The starting design is a 91-residue minibinder that lies against (3S)-malyl-CoA thioesterase from Bartonella, mainly through its second and third helices. All structures here are modeled, and every effect on binding is a computed estimate that no experiment has tested.

Target sequence: MIENVPFCGEFIGHVHHLFARVYFADTDFTGVVYHARYLEFLERGRSEFIRLSLRNHKELANGEQSEKSGWVVHKMAISYHKSAHFDDILNIRTSIIKMGGARLVMAQKIFREDVLLVSAEVQLALVNSQGFPQRIPDEFIESWNVMIAGK

Starting binder: MEKVKEVFENLDLEQLEALRDVLQDMYDNAEDQDDEDLEAGLEIIGLVMGFPDMAEEIDDAAGENGDIEAQIEVIEKMLELIEERIEELRQ

The predicted pose of the binder on its target:
Amino acid sequence: MIENVPFCGEFIGHVHHLFARVYFADTDFTGVVYHARYLEFLERGRSEFIRLSLRNHKELANGEQSEKSGWVVHKMAISYHKSAHFDDILNIRTSIIKMGGARLVMAQKIFREDVLLVSAEVQLALVNSQGFPQRIPDEFIESWNVMIAGK
Amino acid sequence: MEKVKEVFENLDLEQLEALRDVLQDMYDNAEDQDDEDLEAGLEIIGLVMGFPDMAEEIDDAAGENGDIEAQIEVIEKMLELIEERIEELRQ
Repeated sequence: MIENVPFCGEFIGHVHHLFARVYFADTDFTGVVYHARYLEFLERGRSEFIRLSLRNHKELANGEQSEKSGWVVHKMAISYHKSAHFDDILNIRTSIIKMGGARLVMAQKIFREDVLLVSAEVQLALVNSQGFPQRIPDEFIESWNVMIAGK
Repeated sequence: MEKVKEVFENLDLEQLEALRDVLQDMYDNAEDQDDEDLEAGLEIIGLVMGFPDMAEEIDDAAGENGDIEAQIEVIEKMLELIEERIEELRQ
């Protein structure tokens, strides 16, 4: 069913899709994914979204990495709708809701096929190596503004 | 504002310039943001400054009227204070 998917996931429209299989290490003894493990799946989705969406801005990506800037979660609201089990294939979907107020707001959902398992709203701030907030670069804003729904 | 000024006095030039850039961006784009966006930005800045209640204290001072306008005025004041401190450090 899921064949030839890129390692870093792929955009379908403005929504990034990352596929991951549930392994025993992700589950408790009943074969159910432990709720904290979903945070790691979501984080991988955000990381690959950011990596792929900024690929066309090599100079900014290199400069930002050399300055040791990073994205940190300011707030997260997460809802657990249905359980995932060992050997399920998860589709982690990530999109941008908006930018403003010194943060990036993302929507994330985890599906098994057509079934919604988890949904989240995540607010991310850009910080330097000392944890101090940084302005989101204009080139990032330009790349991501075209992805915001209803814009 | 007295607490904000004390915090700025303890920041180095690089930190002040980064914070000024964030505040300026919030101010320049205020017409495209609602009060939730400005409040979130002030919450983030407050946490870094060791002033976690800053956004709430601004809302309390503004009362029930003019929440976004009060937030913009505070951002303007913070920009004045931070520019003064930056200039002091550059002399």

Binder helix 2 follows a target loop: Gln15 hydrogen-bonds to the target's Gln130, Leu19 and Val22 cover its Phe132, Pro133 and Gln134, and Asp25 pairs with its Arg135. From helix 3, Asp37 and Glu43 meet basic target side chains, while Ile44 and Val48 supply nonpolar contact. This design is the first current lead, and each mutant is built on and compared with the lead of the moment.

## Mutant 1: Q15V

With Q15V, the predicted association with the target deteriorates sharply. Binder Gln15 hydrogen-bonds to target Gln130 and rests against Phe132, whereas the mutant cannot be placed reliably. Valine is short, lacks the amide and suits helices poorly, any of which might contribute. Gln15 stays.

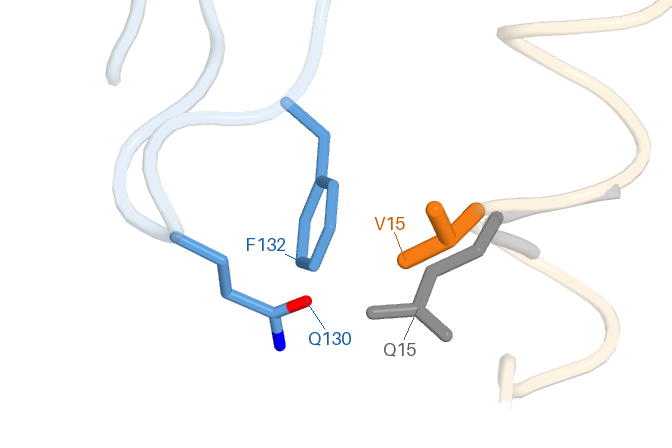
Q15V beside target Gln130 and Phe132, with the old side chain gray, the new one orange and target residues blue. Here and below, any dashes link polar atoms that lie close in one sampled model; a bond that most other predictions lack is treated as absent in the text.

## Mutant 2: E43I

E43I raises the prospect of an affinity loss in the model. Glu43, on binder helix 3, forms a salt bridge with target Lys75. Isoleucine cannot answer that charge, which may be why no convincing bound arrangement emerges. The substitution is dropped.

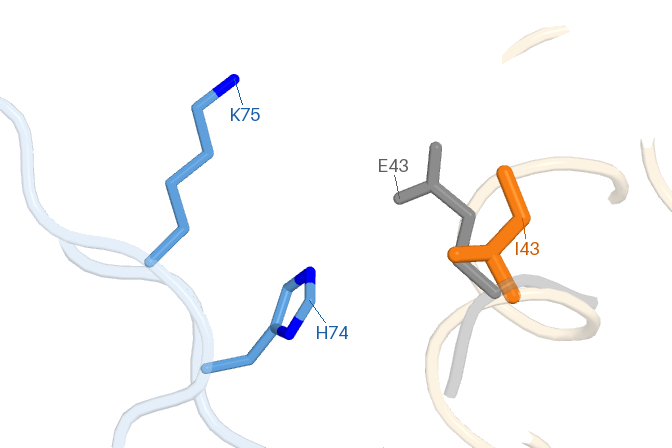
E43I with target His74 and Lys75.

## Mutant 3: Q15W

With Q15W applied, binding is expected to be reduced. Tryptophan could in principle stack on target Phe132, but the binder's placement is again uncertain. Since both a small and a large replacement do worse, glutamine's hydrogen bond to target Gln130 plausibly matters here, and Gln15 is kept.

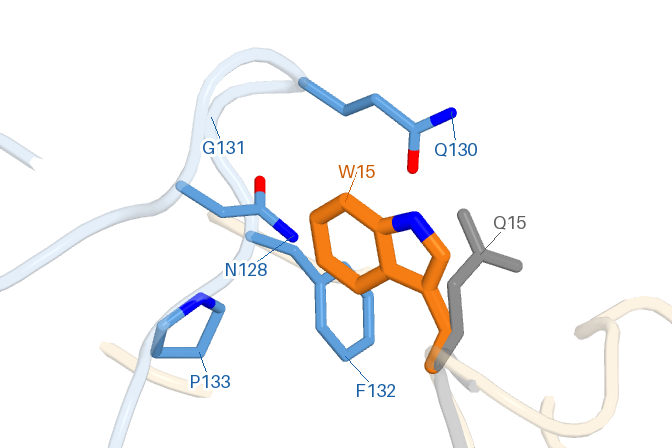
Q15W laid onto the earlier design's pose, near target Asn128, Gln130 and Phe132.

## Mutant 4: D21V

After D21V, the modeled complex stays about as strong as before. Aspartate and valine at this helix 2 position both lean on target Arg135. Binder Asp21 makes no salt bridge there, so its charge seems dispensable. The current lead is unchanged.

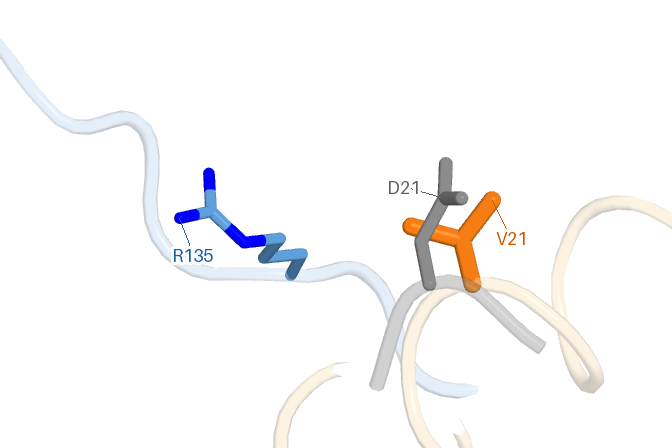
D21V next to target Arg135.

## Mutant 5: A18S

For A18S, predicted affinity improves over the current lead. Ala18, on binder helix 2, only grazes target Phe132, Pro133 and Gln134. Serine adds a hydroxyl that hydrogen-bonds to the backbone of Pro133, probably anchoring the helix with little extra bulk. A18S is carried forward.

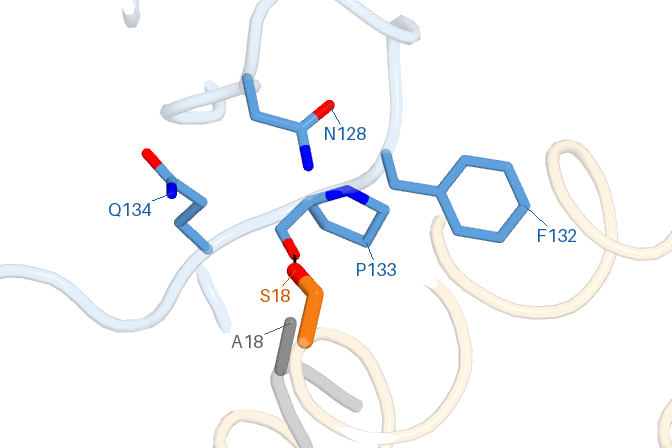
A18S among target Asn128, Phe132, Pro133 and Gln134.

## Mutant 6: D37P

Carrying D37P, the binder is predicted to interact far more weakly than the current lead. Binder Asp37 forms salt bridges with target Lys98 and Arg103, while the mutant finds no dependable position. Proline removes the charge and may also distort helix 3, and these effects cannot be separated here. Asp37 stays.

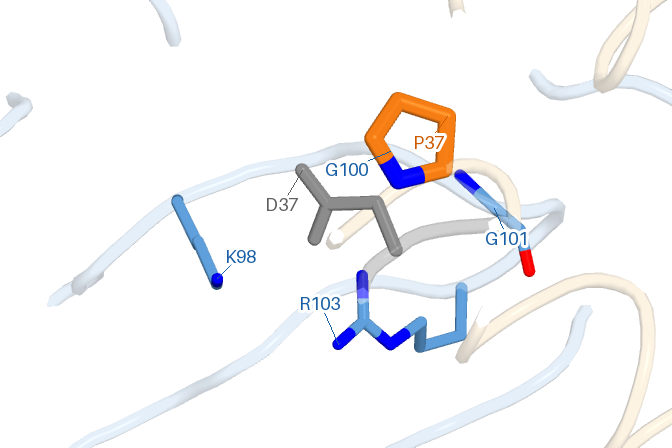
D37P laid onto the earlier design's pose, near target Lys98, Gly100, Gly101 and Arg103.

## Mutant 7: D34Y

With D34Y, the modeled association seems to deteriorate. Asp34, in a binder loop, just brushes target Lys98. Tyrosine makes no lasting contact, and binder Ile44 loses touch with target Pro133. An acid may suit this basic neighborhood better, though so faint a contact explains little. The mutant is set aside.

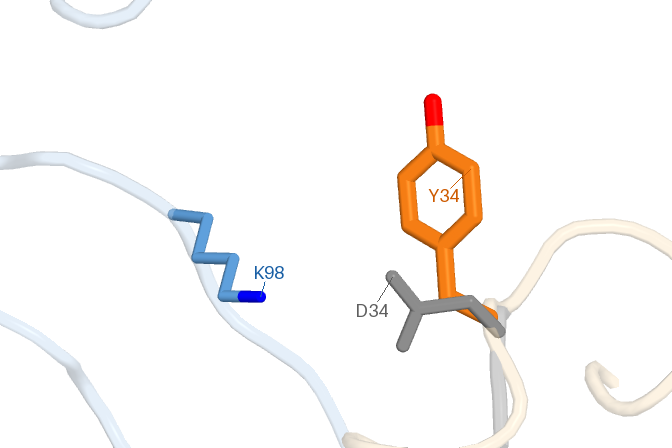
D34Y near target Lys98.

## Mutant 8: I44L

I44L is flagged for a predicted loss of affinity. On helix 3, leucine meets the same target residues as isoleucine does in the current lead: His74, Ala125 and Pro133. Elsewhere, the binder gains packing on target Arg135 and Gly101, but its Glu36 loses a salt bridge to Lys98 and its Gly41 a backbone hydrogen bond to Gly101. The different branching may nudge the helix. Ile44 is kept.

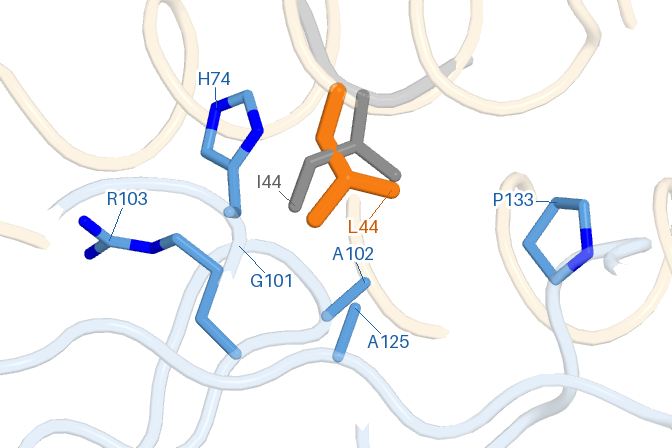
I44L with target His74, Gly101, Ala125 and Pro133.

## Mutant 9: G41M

With G41M applied, computed binding is enhanced. Gly41, on binder helix 3, offers only a backbone hydrogen bond to target Gly101. Methionine instead lies against target Ala102, Pro133 and Gln134, its flexible side chain likely filling space that glycine leaves empty.

The binder also shifts. Its Glu14 and Ser18 gain hydrogen bonds to target Gln130 and Asn128 respectively, while its Leu11 and Gln15 leave Phe132, so the benefit may partly reflect this new seating. G41M joins A18S in the current lead.

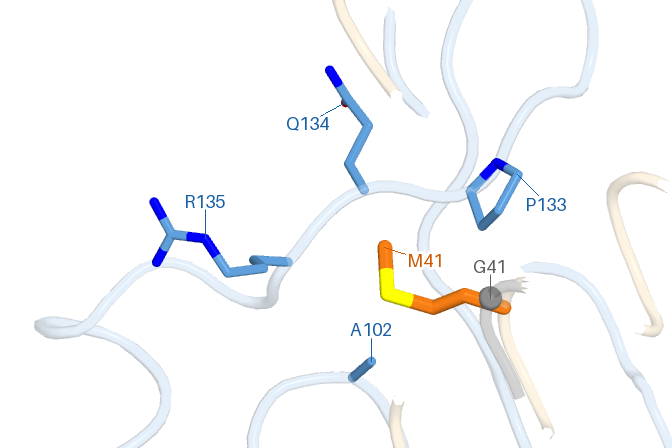
G41M, with the old binder laid onto the new pose, beside target Ala102, Pro133 and Gln134.

## Mutant 10: I44L

Owing to I44L, now alongside Met41, the modeled complex weakens. Leucine keeps isoleucine's contacts with target His74 and Pro133 and adds Ala125. However, binder Glu36 loses its salt bridge to target Arg103, and binder Asp37 its hydrogen bond to the backbone of Ala102. Again the cost appears to lie in polar contacts farther along the helix, and Ile44 stays.

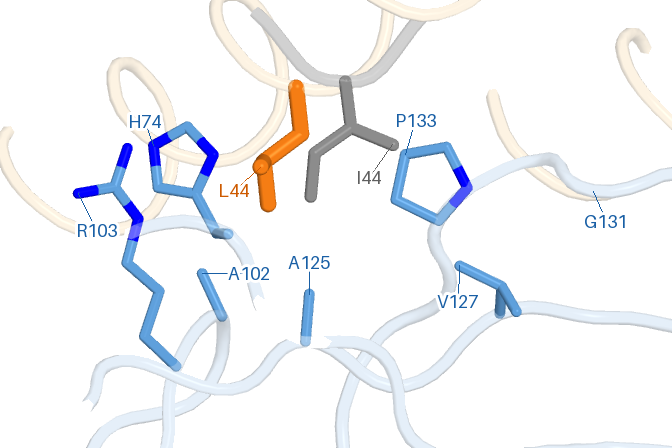
I44L with target His74, Ala102, Arg103, Ala125 and Pro133.

## Mutant 11: V22W

For V22W, predicted affinity falls far below that of the current lead. Val22, on binder helix 2, now makes only glancing contact with target Asn128, Phe132 and Pro133, and tryptophan leaves no well-defined binding mode. Light contact need not mean spare room: the indole is probably too large. The substitution is discarded.

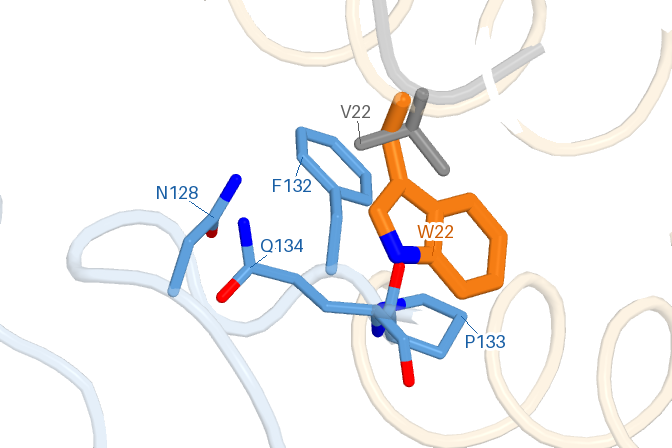
V22W laid onto the earlier design's pose, near target Asn128, Phe132, Pro133 and Gln134.

## Mutant 12: I44Y

Carrying I44Y, the binder forms a much weaker predicted interaction than the current lead. Tyrosine retains target His74 but trades Pro133 for Val72, Ala125 and Val127. The binder moves, recovering some earlier contacts while losing the hydrogen bonds from its Glu14 and Ser18 to target Gln130 and Asn128. The ring seems to reach more residues at the expense of the overall fit. Ile44 remains.

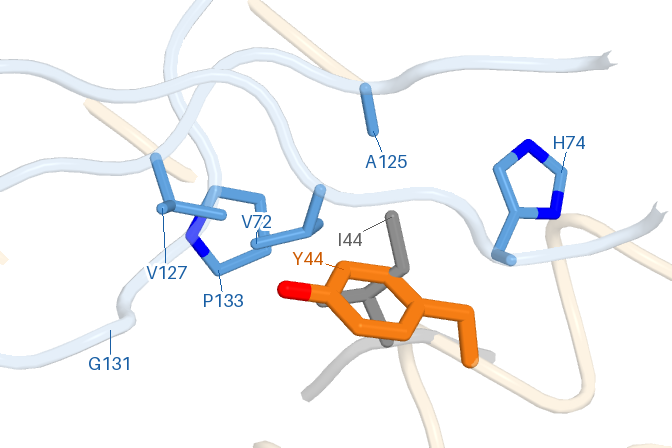
I44Y among target Val72, His74, Ala125 and Val127.

## Mutant 13: Q33F

With Q33F, the association is predicted to improve. Gln33, in a binder loop, touches only target Arg135. Phenylalanine keeps that contact and extends over Gly101 and Ala102, small residues that plausibly let a flat ring lie close. Nearby, binder Asp32 and Glu36 gain packing on target Arg135 and Arg103 respectively, and binder Asp37 gains a hydrogen bond to the Arg103 backbone. Q33F is carried forward.

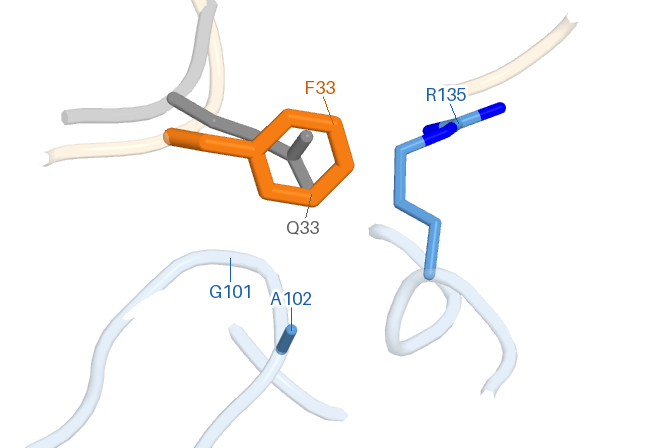
Q33F beside target Gly101, Ala102 and Arg135.

## Mutant 14: I44L

I44L, with Phe33 present, registers as roughly neutral for predicted affinity. Both isomers rest on target His74 and Pro133, although binder Val22 loses contact with Pro133. The polar contacts of helix 3 survive this time, suggesting that the cost of a substitution depends on its background. The current lead keeps isoleucine.

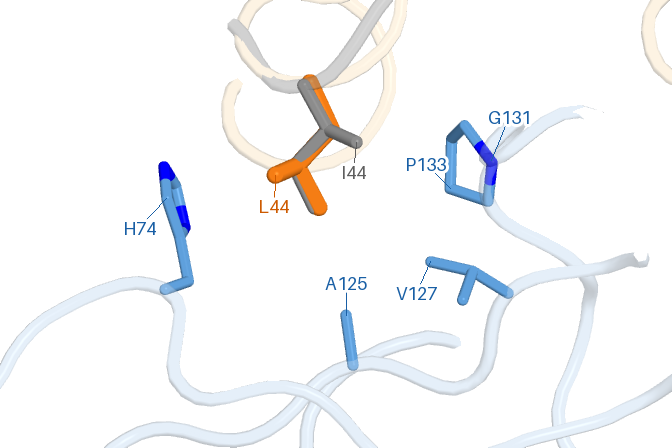
I44L with target His74, Ala125, Val127 and Pro133.

## Mutant 15: N65D

With N65D applied, binding is expected to be maintained. Neither asparagine nor aspartate in this binder loop engages the target consistently, so the new charge has no evident partner. Binder Asp37 loses its packing against target Arg103 at no apparent cost. The substitution is not adopted.

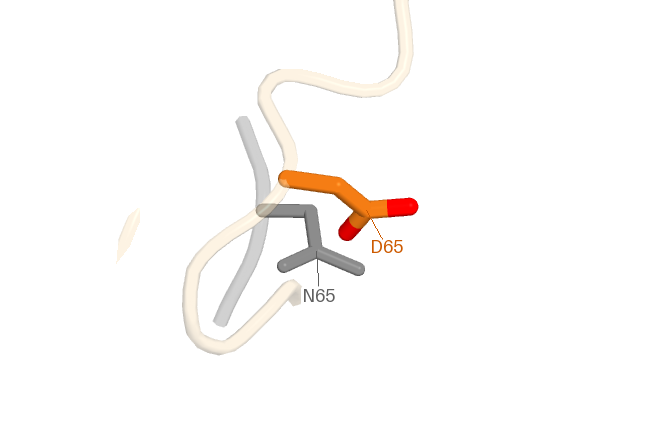
N65D, with no target residue close enough to be drawn.

## Mutant 16: D35S

After D35S, the modeled complex holds much as before. Binder position 35 belongs to helix 3, but neither aspartate nor serine keeps contact with the target. Unlike binder Asp37, this acid has no salt bridge to the target to lose, which probably explains the tolerance. The current lead stands.

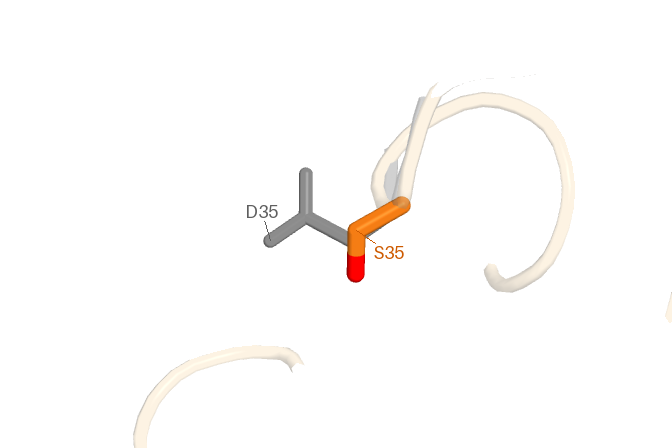
D35S, with no target residue near enough to appear.

## What this target wants from a binder

The best design combines A18S, Q33F and G41M. It is predicted to bind far better than the starting design, and its interface is modeled with confidence.

Final binder: MEKVKEVFENLDLEQLESLRDVLQDMYDNAEDFDDEDLEAMLEIIGLVMGFPDMAEEIDDAAGENGDIEAQIEVIEKMLELIEERIEELRQ

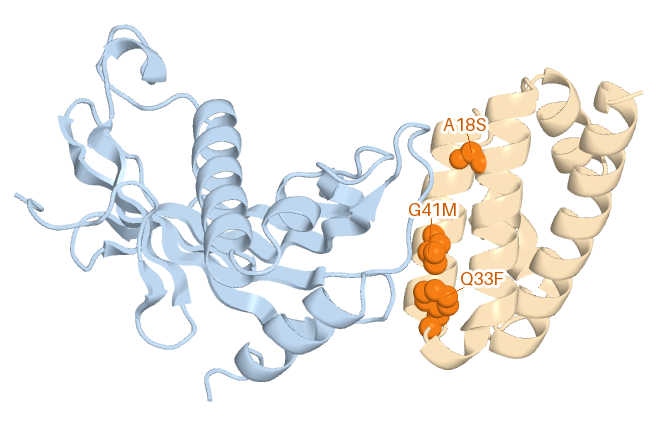
The whole final complex, with the target pale blue, the binder pale orange and the side chains changed by A18S, Q33F and G41M as orange spheres.

The predictions favor nonpolar side chains fitted to the target's loops: an aromatic ring at binder position 33 over Gly101, Ala102 and Arg135, and methionine at 41 against Ala102 and Pro133. Binder Leu19, Val22, Ile45 and Val48 cover the target's Phe132 and Pro133 patch. Binder position 44 suits a medium aliphatic side chain, with isoleucine more dependable than leucine.

Around this core, they favor a small hydrogen-bonding residue at binder position 18 and acids facing the target's bases. Binder Asp37, supported by Asp34 and Glu36, meets target Arg103; binder Glu43 meets Lys75; and binder Asp25 and Asp32 meet Arg135. They disfavor bulky aromatics at binder positions 22 and 44, proline at 37, tyrosine at 34, isoleucine at 43 and, at least in the starting pose, hydrophobic replacements for Gln15.